# Designing a minibinder for a basic patch of Mini-ribonuclease 3

An arginine projects from a helix of Clostridium Mini-ribonuclease 3, amid other arginines, lysines and methionines. Its charged tip can form salt bridges, while its long stem offers a surface for packing. What should a binder set against such a site?

Target sequence: METGLNAFKEALHLKHVEAGEYSPLALAYIGDAVYELAIRTLVMNRGNMQVNKMHKKTANLVKADAQARFYLLLEEELTDAEKTAYRRGRNAKSFTMPKHATMKDYRMATGFEALMGYLYLTEQFDRMAELLGKGLEQMGELISL

Starting binder: DRRFDRVYRRFRDEIEEAGAERVEYEEDDDGEAFLLFYARRDGEWDLLAYADVNKNELDVFDDQ

Folding the sequences together gives this model.
């Protein structure tokens, strides 16, 4: 169930840092990687395909407008703490904006990534999996069991 | 700045009706310029909407 964060803590000699000590943009920084790892795992699991096709499928799910939509699909499911983590990331002032994203999509995506980073660093891995599964199902990205 | 004032006046009534209490100006080195409209929410400043100054367009966030 764990993503291997505990293994990283020991092997990399990580010191303990409370998630609340990180800025919202730092939470988004790590959340971007964690979310993309989950999406890449999903895309690879669908079966053999060329790596260029894997990159394209992954890009469509991790770009800012997709992440903004992902958040909107989940927002009624979120706890107050989760909404707070999102909102702080969404409201954080950024120095740069991607060329092909709207300000709205970019800020909402940053909020969503901050939520993912918050859940990751607080080791709420079952909750992350639950939210990702619910959102991906609503987006039609999961194979029916 | 006249660009800023013109765009602000165009959207002022709509944004004040939506609850904006604070406005900030942001311009980057590439010439992208924005008005950022904030409301007070739970003791924090919450970005309610923004106007693209060069395009003269308002966009309001639809999250809750």
């Amino acid at each position: 169930m764990e993503t291997g964060l505990n293994a990283f803590k020991e092997a990399l000699h990580l010191k303990h840092v409370e998630a609340g000590e990180y800025s919202p943009l730092a939470l988004a920084y790590i959340g971007d990687a964690v979310y993309e790892l989950a999406i890449r795992t999903l895309v690879m699991n669908r079966g053999n395909m060329q790596v260029n096709k894997m990159h394209k499928k992954t890009a469509n799910l991790v770009k800012a407008d997709a992440q903004a939509r992902f958040y909107l699909l989940l927002e009624e499911e979120l706890t107050d703490a989760e909404k707070t983590a999102y909102r702080r990331g969404r409201n954080a002032k950024s120095f740069t904006m991607p060329k092909h994203a709207t300000m709205k999509d970019y800020r909402m995506a940053t909020g969503f990534e901050a939520l993912m980073g918050y859940l990751y660093l607080t080791e709420q891995f079952d909750r992350m999996a639950e939210l990702l599964g619910k959102g991906l199902e609503q987006m039609g990205e999961l194979i029916s069991l | 700045d006249r660009r800023f004032d013109r765009v602000y006046r165009r959207f002022r009534d709509e944004i004040e009706e939506a609850g904006a209490e604070r406005v900030e100006y942001e311009e980057d080195d590439d010439g992208e310029a924005f008005l950022l409209f904030y409301a007070r929410r739970d003791g924090e400043w919450d970005l309610l909407a923004y106007a693209d100054v060069n395009k003269n367009e308002l966009d309001v966030f639809d999250d809750q």

That arginine is the target's R90. The binder has 64 residues, so every higher number below belongs to the target. All structures and binding outcomes here are computational estimates, and none has been measured. Each mutant is made from, and compared with, the best design so far, called the baseline.

## Mutant 1

What happens with W45->Y in strand 3, plus F61->D and Q64->T in the tail loop?

Prediction: Binding is much weaker, with no reliable pose. In the baseline, W45 grazes N91, Q64 contacts E75, E76 and R87, and F61 rests against R90, K104, R107 and M108. Aspartate complements those last residues in charge but probably cannot replace a ring's packing, though any of the three edits may contribute.

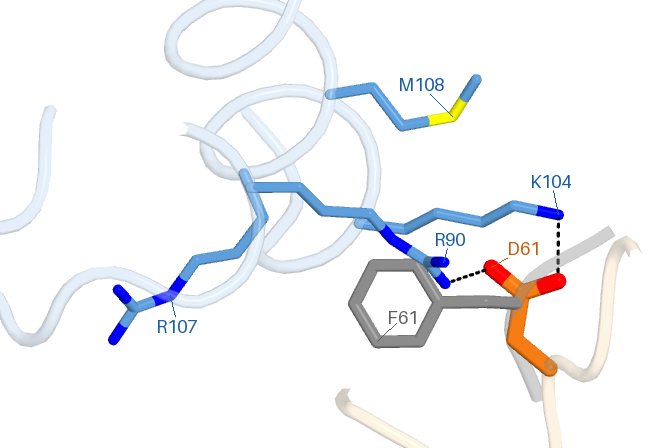
F61->D, with the old side chain gray, the new one orange, and target residues R90, K104, R107 and M108 blue. Dashes in these pictures mark polar contacts in a single prediction; the description keeps to bonds found in a majority of the models.

## Mutant 2

How about Y25->L, D46->E and V60->P, in strands 1, 3 and 4?

Prediction: This is expected to be a far weaker binder, lacking a dependable pose. Y25 has no steady partner, but D46 forms salt bridges with R87 and R90 and a hydrogen bond with N91, and V60's backbone bonds to K104. The longer glutamate may misplace the charge, and proline may distort the strand.

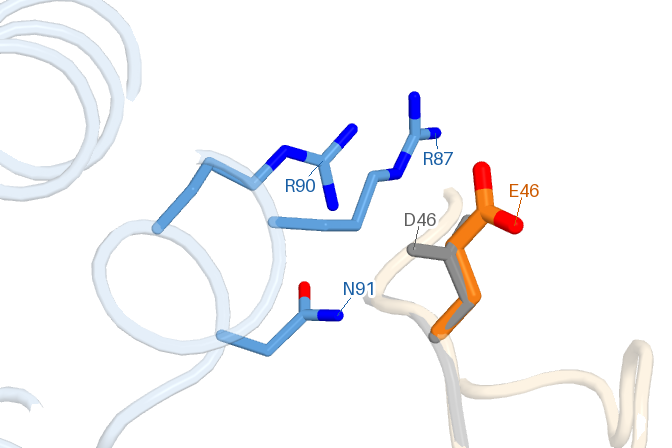
D46->E, overlaid on the baseline pose beside target R87, R90 and N91.

## Mutant 3

What if F34->V in strand 2 accompanies F61->D?

Prediction: The mutant binds much more weakly and cannot be placed with confidence. F34 normally lies against M97 and M103, flexible methionines that suit an aromatic ring. Removing both phenylalanines probably strips packing from two parts of the site.

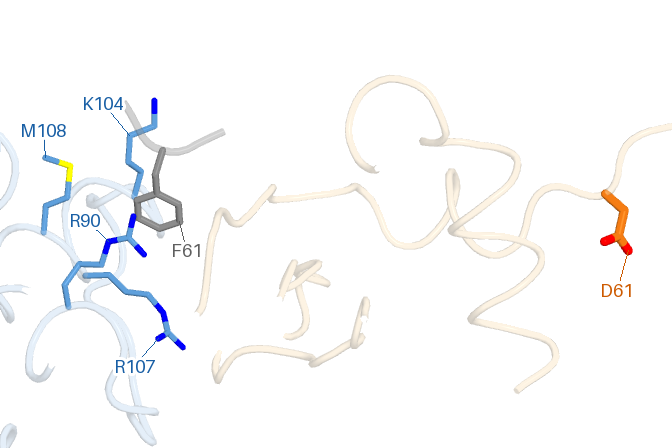
F61->D, superimposed on the baseline pose near target R90, K104, R107 and M108.

## Mutant 4

What does A18->L in helix 1 do?

Prediction: Binding is essentially unchanged, and the edit is not kept. Neither side chain holds a target contact. Elsewhere, an E26 salt bridge to R107 appears and D46's bridge to R90 goes, among other shifts with no apparent net effect.

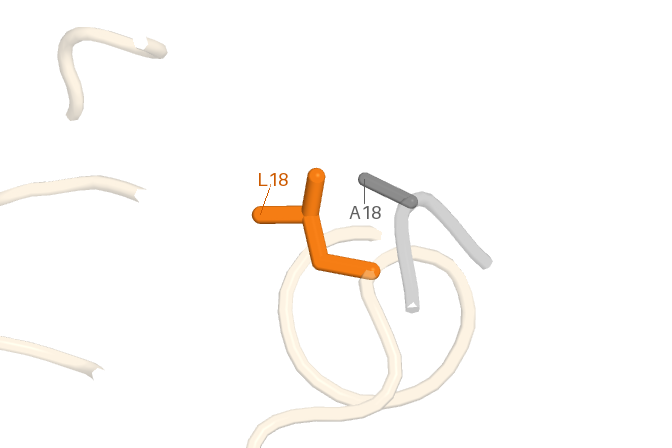
A18->L, with no target residue near enough to draw.

## Mutant 5

What follows from L36->Y in strand 2, D59->Y in strand 4 and D63->F in the tail?

Prediction: A much weaker binder is expected, with no settled pose. L36 only brushes M103 and R107, but D59 pairs with K104, and D63 bridges R87 and R90 while hydrogen-bonding to Y86. Aromatic rings cannot supply those salt bridges, so lost charge, added bulk or both may be responsible.

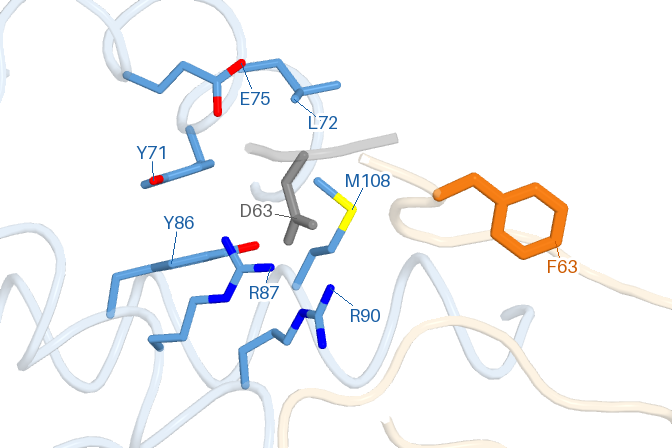
D63->F, overlaid on the baseline pose among target residues including Y86, R87 and R90.

## Mutant 6

How do E26->D in strand 1, D46->H and Q64->R fare?

Prediction: Together they make binding far weaker, and the pose becomes uncertain. The baseline has E26 against K93, D46 paired with R87 and R90, and Q64's backbone bonded to E75 and R87. Removing an acid and adding an arginine near R87 plausibly spoils the charge match.

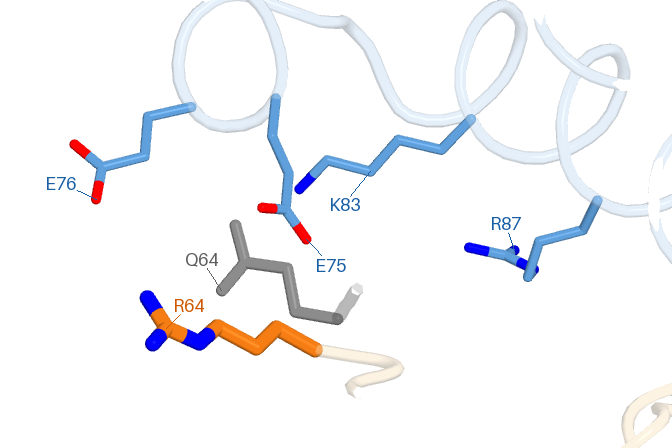
Q64->R beside target E75, E76, K83 and R87.

## Mutant 7

What about F34->M and L36->Y, with D62->L in the tail?

Prediction: This mutant binds much more weakly, and no convincing complex emerges. L36 makes only light contact, as does D62 with L72, K104 and M108. Losing F34's ring against M97 and M103 is one possible cause; crowding by Y36, shared with mutant 5, is another.

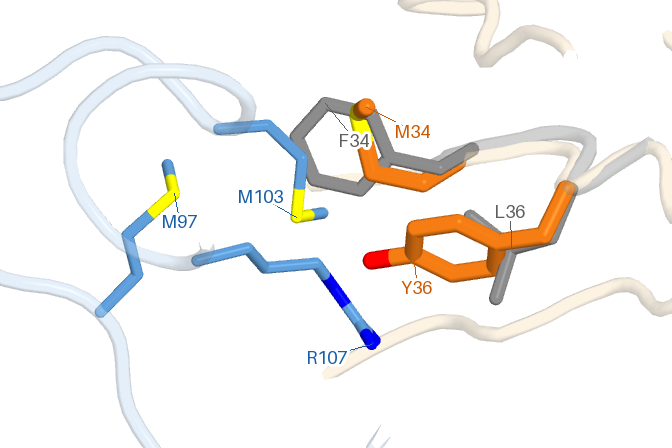
F34->M and L36->Y, placed on the baseline pose near target M97, M103 and R107.

## Mutant 8

Where do Y50->M in strand 3 and V60->W in strand 4 lead?

Prediction: The result is a weaker binder. Yet M50 still lies against M103 and K104, and W60 keeps the backbone bond to K104, so local contacts do not explain it. Salt bridges from D46 to R87 and D59 to K104 disappear, while D62 gains one with R90 but nears the like-charged E75. That rearrangement may be the cost.

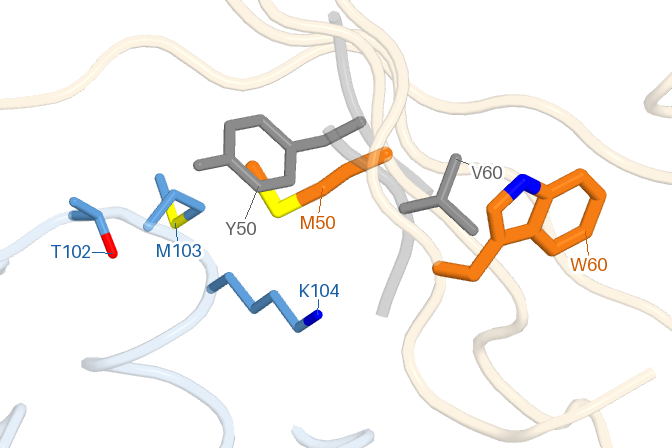
Y50->M and V60->W with target T102, M103 and K104.

## Mutant 9

What comes of combining A18->L, the loop edit D30->N and W45->R?

Prediction: Weaker binding is expected. N30 gains packing against K99, and R45 makes a backbone hydrogen bond to N91, which W45 only grazes. However, R41 stops packing against R87, and Q64 loses its packing with E75 and its bond to E76. These losses may outweigh the gains.

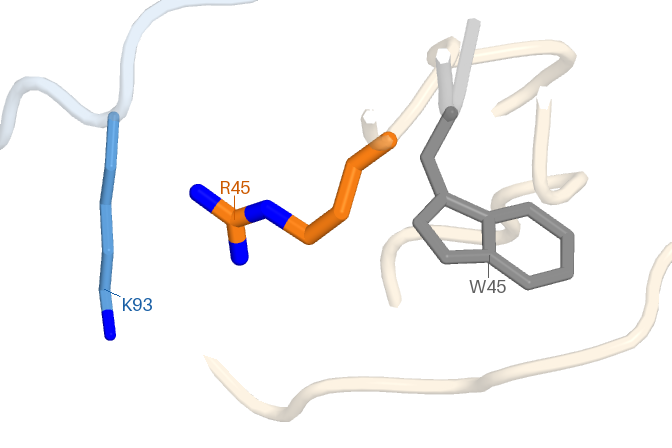
W45->R near target K93.

## Mutant 10

What does L47->R in strand 3 do alone?

Prediction: It gives a far weaker binder, without a trustworthy pose. L47 bonds through its backbone to R90 and N91 and leans against R107. Arginine here probably brings repulsion and crowding to a spot suited to a compact nonpolar side chain.

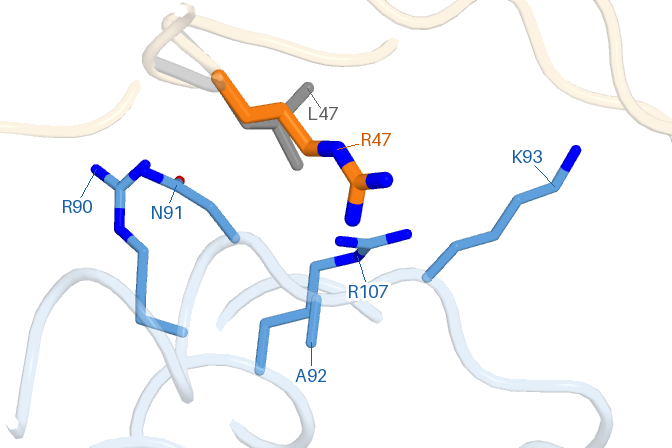
L47->R, overlaid on the baseline pose near target R90, N91, K93 and R107.

## Mutant 11

How does R41->E in strand 2 combine with F61->L?

Prediction: The pair binds much more weakly, with no clear placement. R41 lies against the like-charged R87, so glutamate looks attractive, but it may sacrifice packing. Leucine keeps F61's nonpolar character yet may underfill the space among R90, K104, R107 and M108. The two effects cannot be separated.

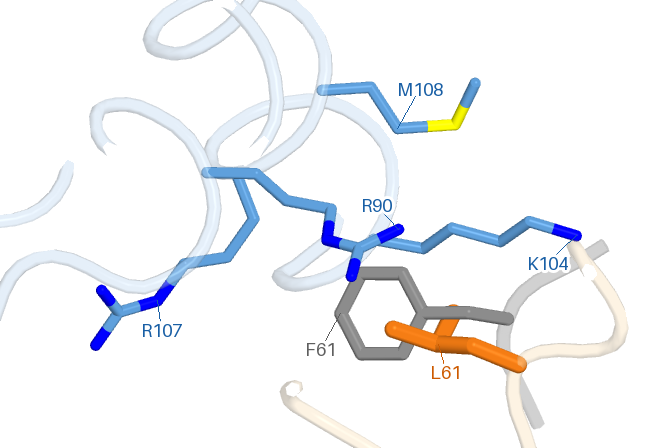
F61->L among target R90, K104, R107 and M108.

## Mutant 12

What should we expect from L47->F, D63->S and Q64->M?

Prediction: Binding is far weaker, and the pose is unresolved. Serine cannot reproduce D63's salt bridges to R87 and R90, phenylalanine may crowd L47's place beside R107, and methionine lacks Q64's polar amide. Any of these could matter.

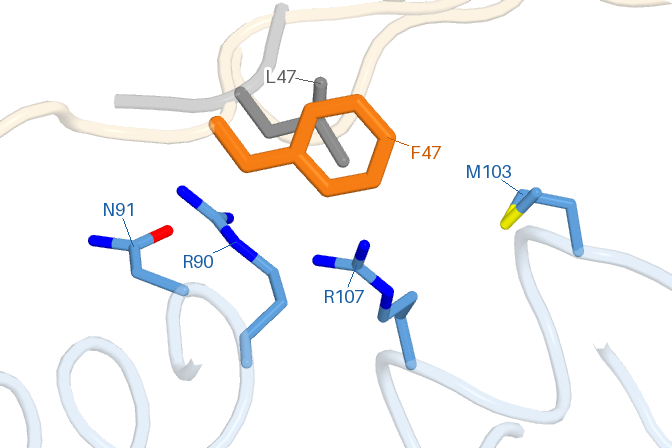
L47->F with target R90, N91, M103 and R107.

## Mutant 13

What happens with D28->Q in strand 1 and E32->Q in strand 2?

Prediction: This is expected to be a stronger binder, and it becomes the baseline. Neither acid has a steady target contact, whereas Q28 packs against M97 and hydrogen-bonds to its backbone, and Q32 brushes the same residue. A longer, neutral hydrogen-bond donor at 28 seems to suit this target loop, although neither edit is tested alone. The gain comes despite D46 losing its bridge to R90.

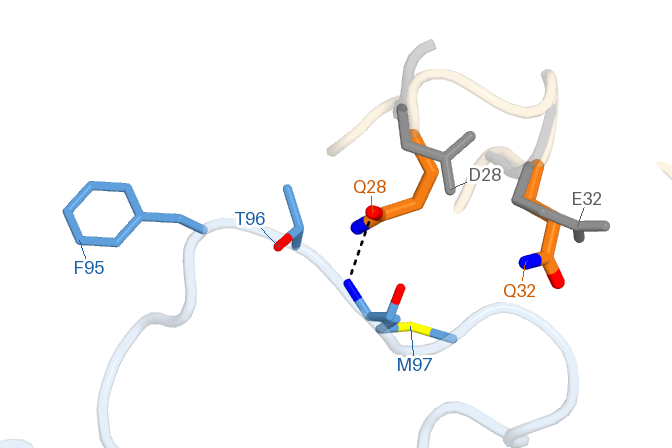
D28->Q and E32->Q near target F95, T96 and M97, with the old binder overlaid on the new pose.

## Mutant 14

What is the effect of Y38->W in strand 2?

Prediction: The mutant binds more tightly, and W38 is carried forward. Y38 only skims R107, while the broader tryptophan settles against N91, probably filling the interface better. D46 also regains its bridge to R90, and Y50 adds a hydrogen bond to K104's backbone.

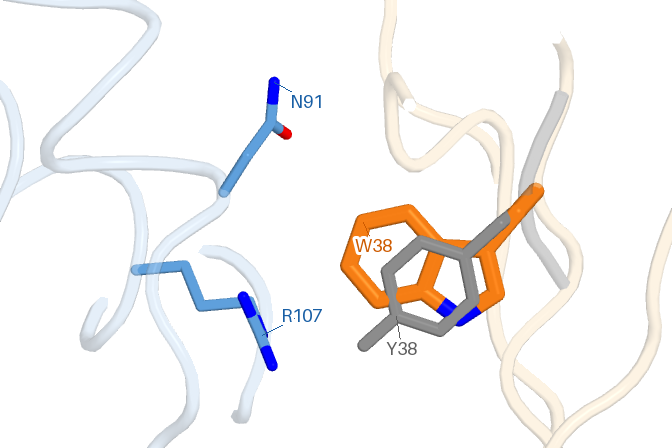
Y38->W beside target N91 and R107.

## Mutant 15

How do D30->N and W45->R behave alongside D59->V?

Prediction: Tighter binding is expected, and all three edits join the baseline. N30 packs against K99, which D30 hardly reaches, and R45 retains the backbone bond to N91 that W45 now makes. V59 keeps D59's packing against K104 while D62 takes over the salt bridge. R41 gains packing with R87, though V60, D63 and Q64 each lose a backbone bond.

Two of these edits also occur in mutant 9, which is predicted to bind more weakly. The difference could lie in the third edit or in the changed baseline.

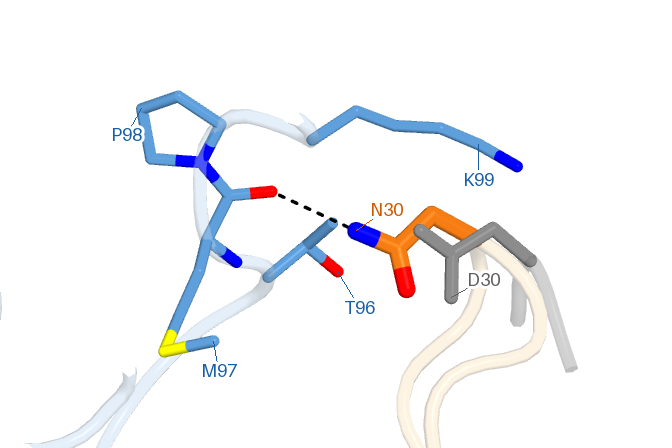
D30->N beside target T96, M97, P98 and K99.

## Mutant 16

What results from N30->W, W38->Q and Q64->N?

Prediction: This is a much weaker binder, so the baseline stands. W30 extends its packing from K99 to M97 and P98, but Q38 loses N91, and N64 gives up backbone bonds to E75 and R87. Links from D46 to R87, D62 to K104 and D63 to Y86 also lose their salt bridges or hydrogen bond. Extra loop contact apparently cannot compensate.

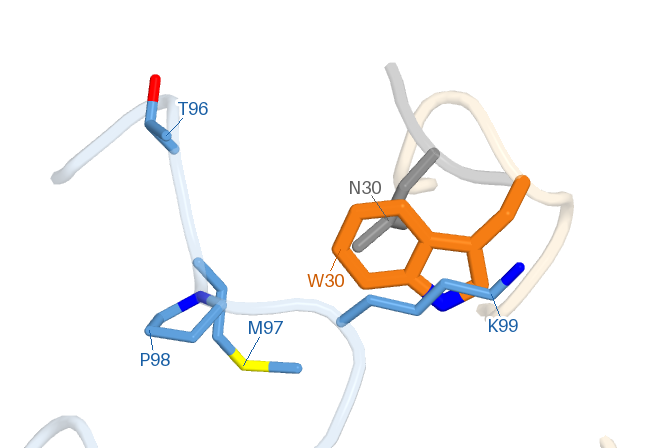
N30->W with target T96, M97, P98 and K99.

## What does this target want?

The best design is mutant 15, carrying D28->Q, D30->N, E32->Q, Y38->W, W45->R and D59->V. It is predicted to bind far more tightly than the start, with a confidently modelled interface.

Final binder: DRRFDRVYRRFRDEIEEAGAERVEYEEQDNGQAFLLFWARRDGERDLLAYADVNKNELVVFDDQ

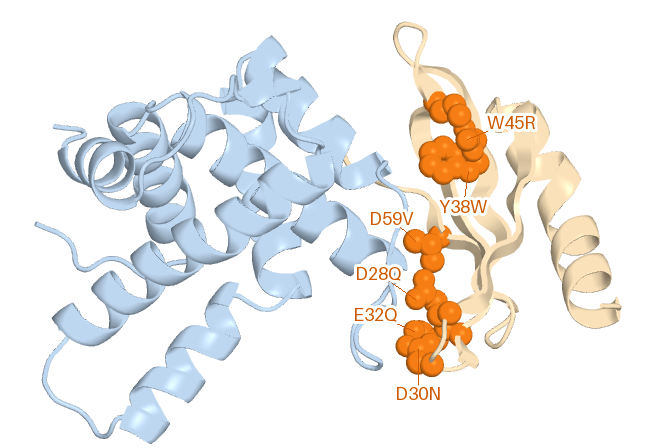
The final complex, with the target pale blue, the binder pale orange and side chains that differ from the start as orange spheres.

The predictions favor aspartates at binder positions 46 and 63, facing the target's R87 and R90, and an acid within reach of K104. They also favor packing around those charges: F61 among R90, K104, R107 and M108, L47 against R107, F34 against M97 and M103, and Y50 against M103 and K104. The modelled gains come with tryptophan at 38 beside N91 and with neutral amides at 28, 30 and 32 along the target's M97 to K99 loop.

They disfavor arginine at 47, and combinations that remove the rings at 34 or 61 or replace the aspartates at 46 or 63. Only the preferences at 38 and 47 rest on single edits; the others are inferred from contacts and grouped edits. Positive as this site is, it appears to want well-fitted nonpolar side chains as well as well-placed acids.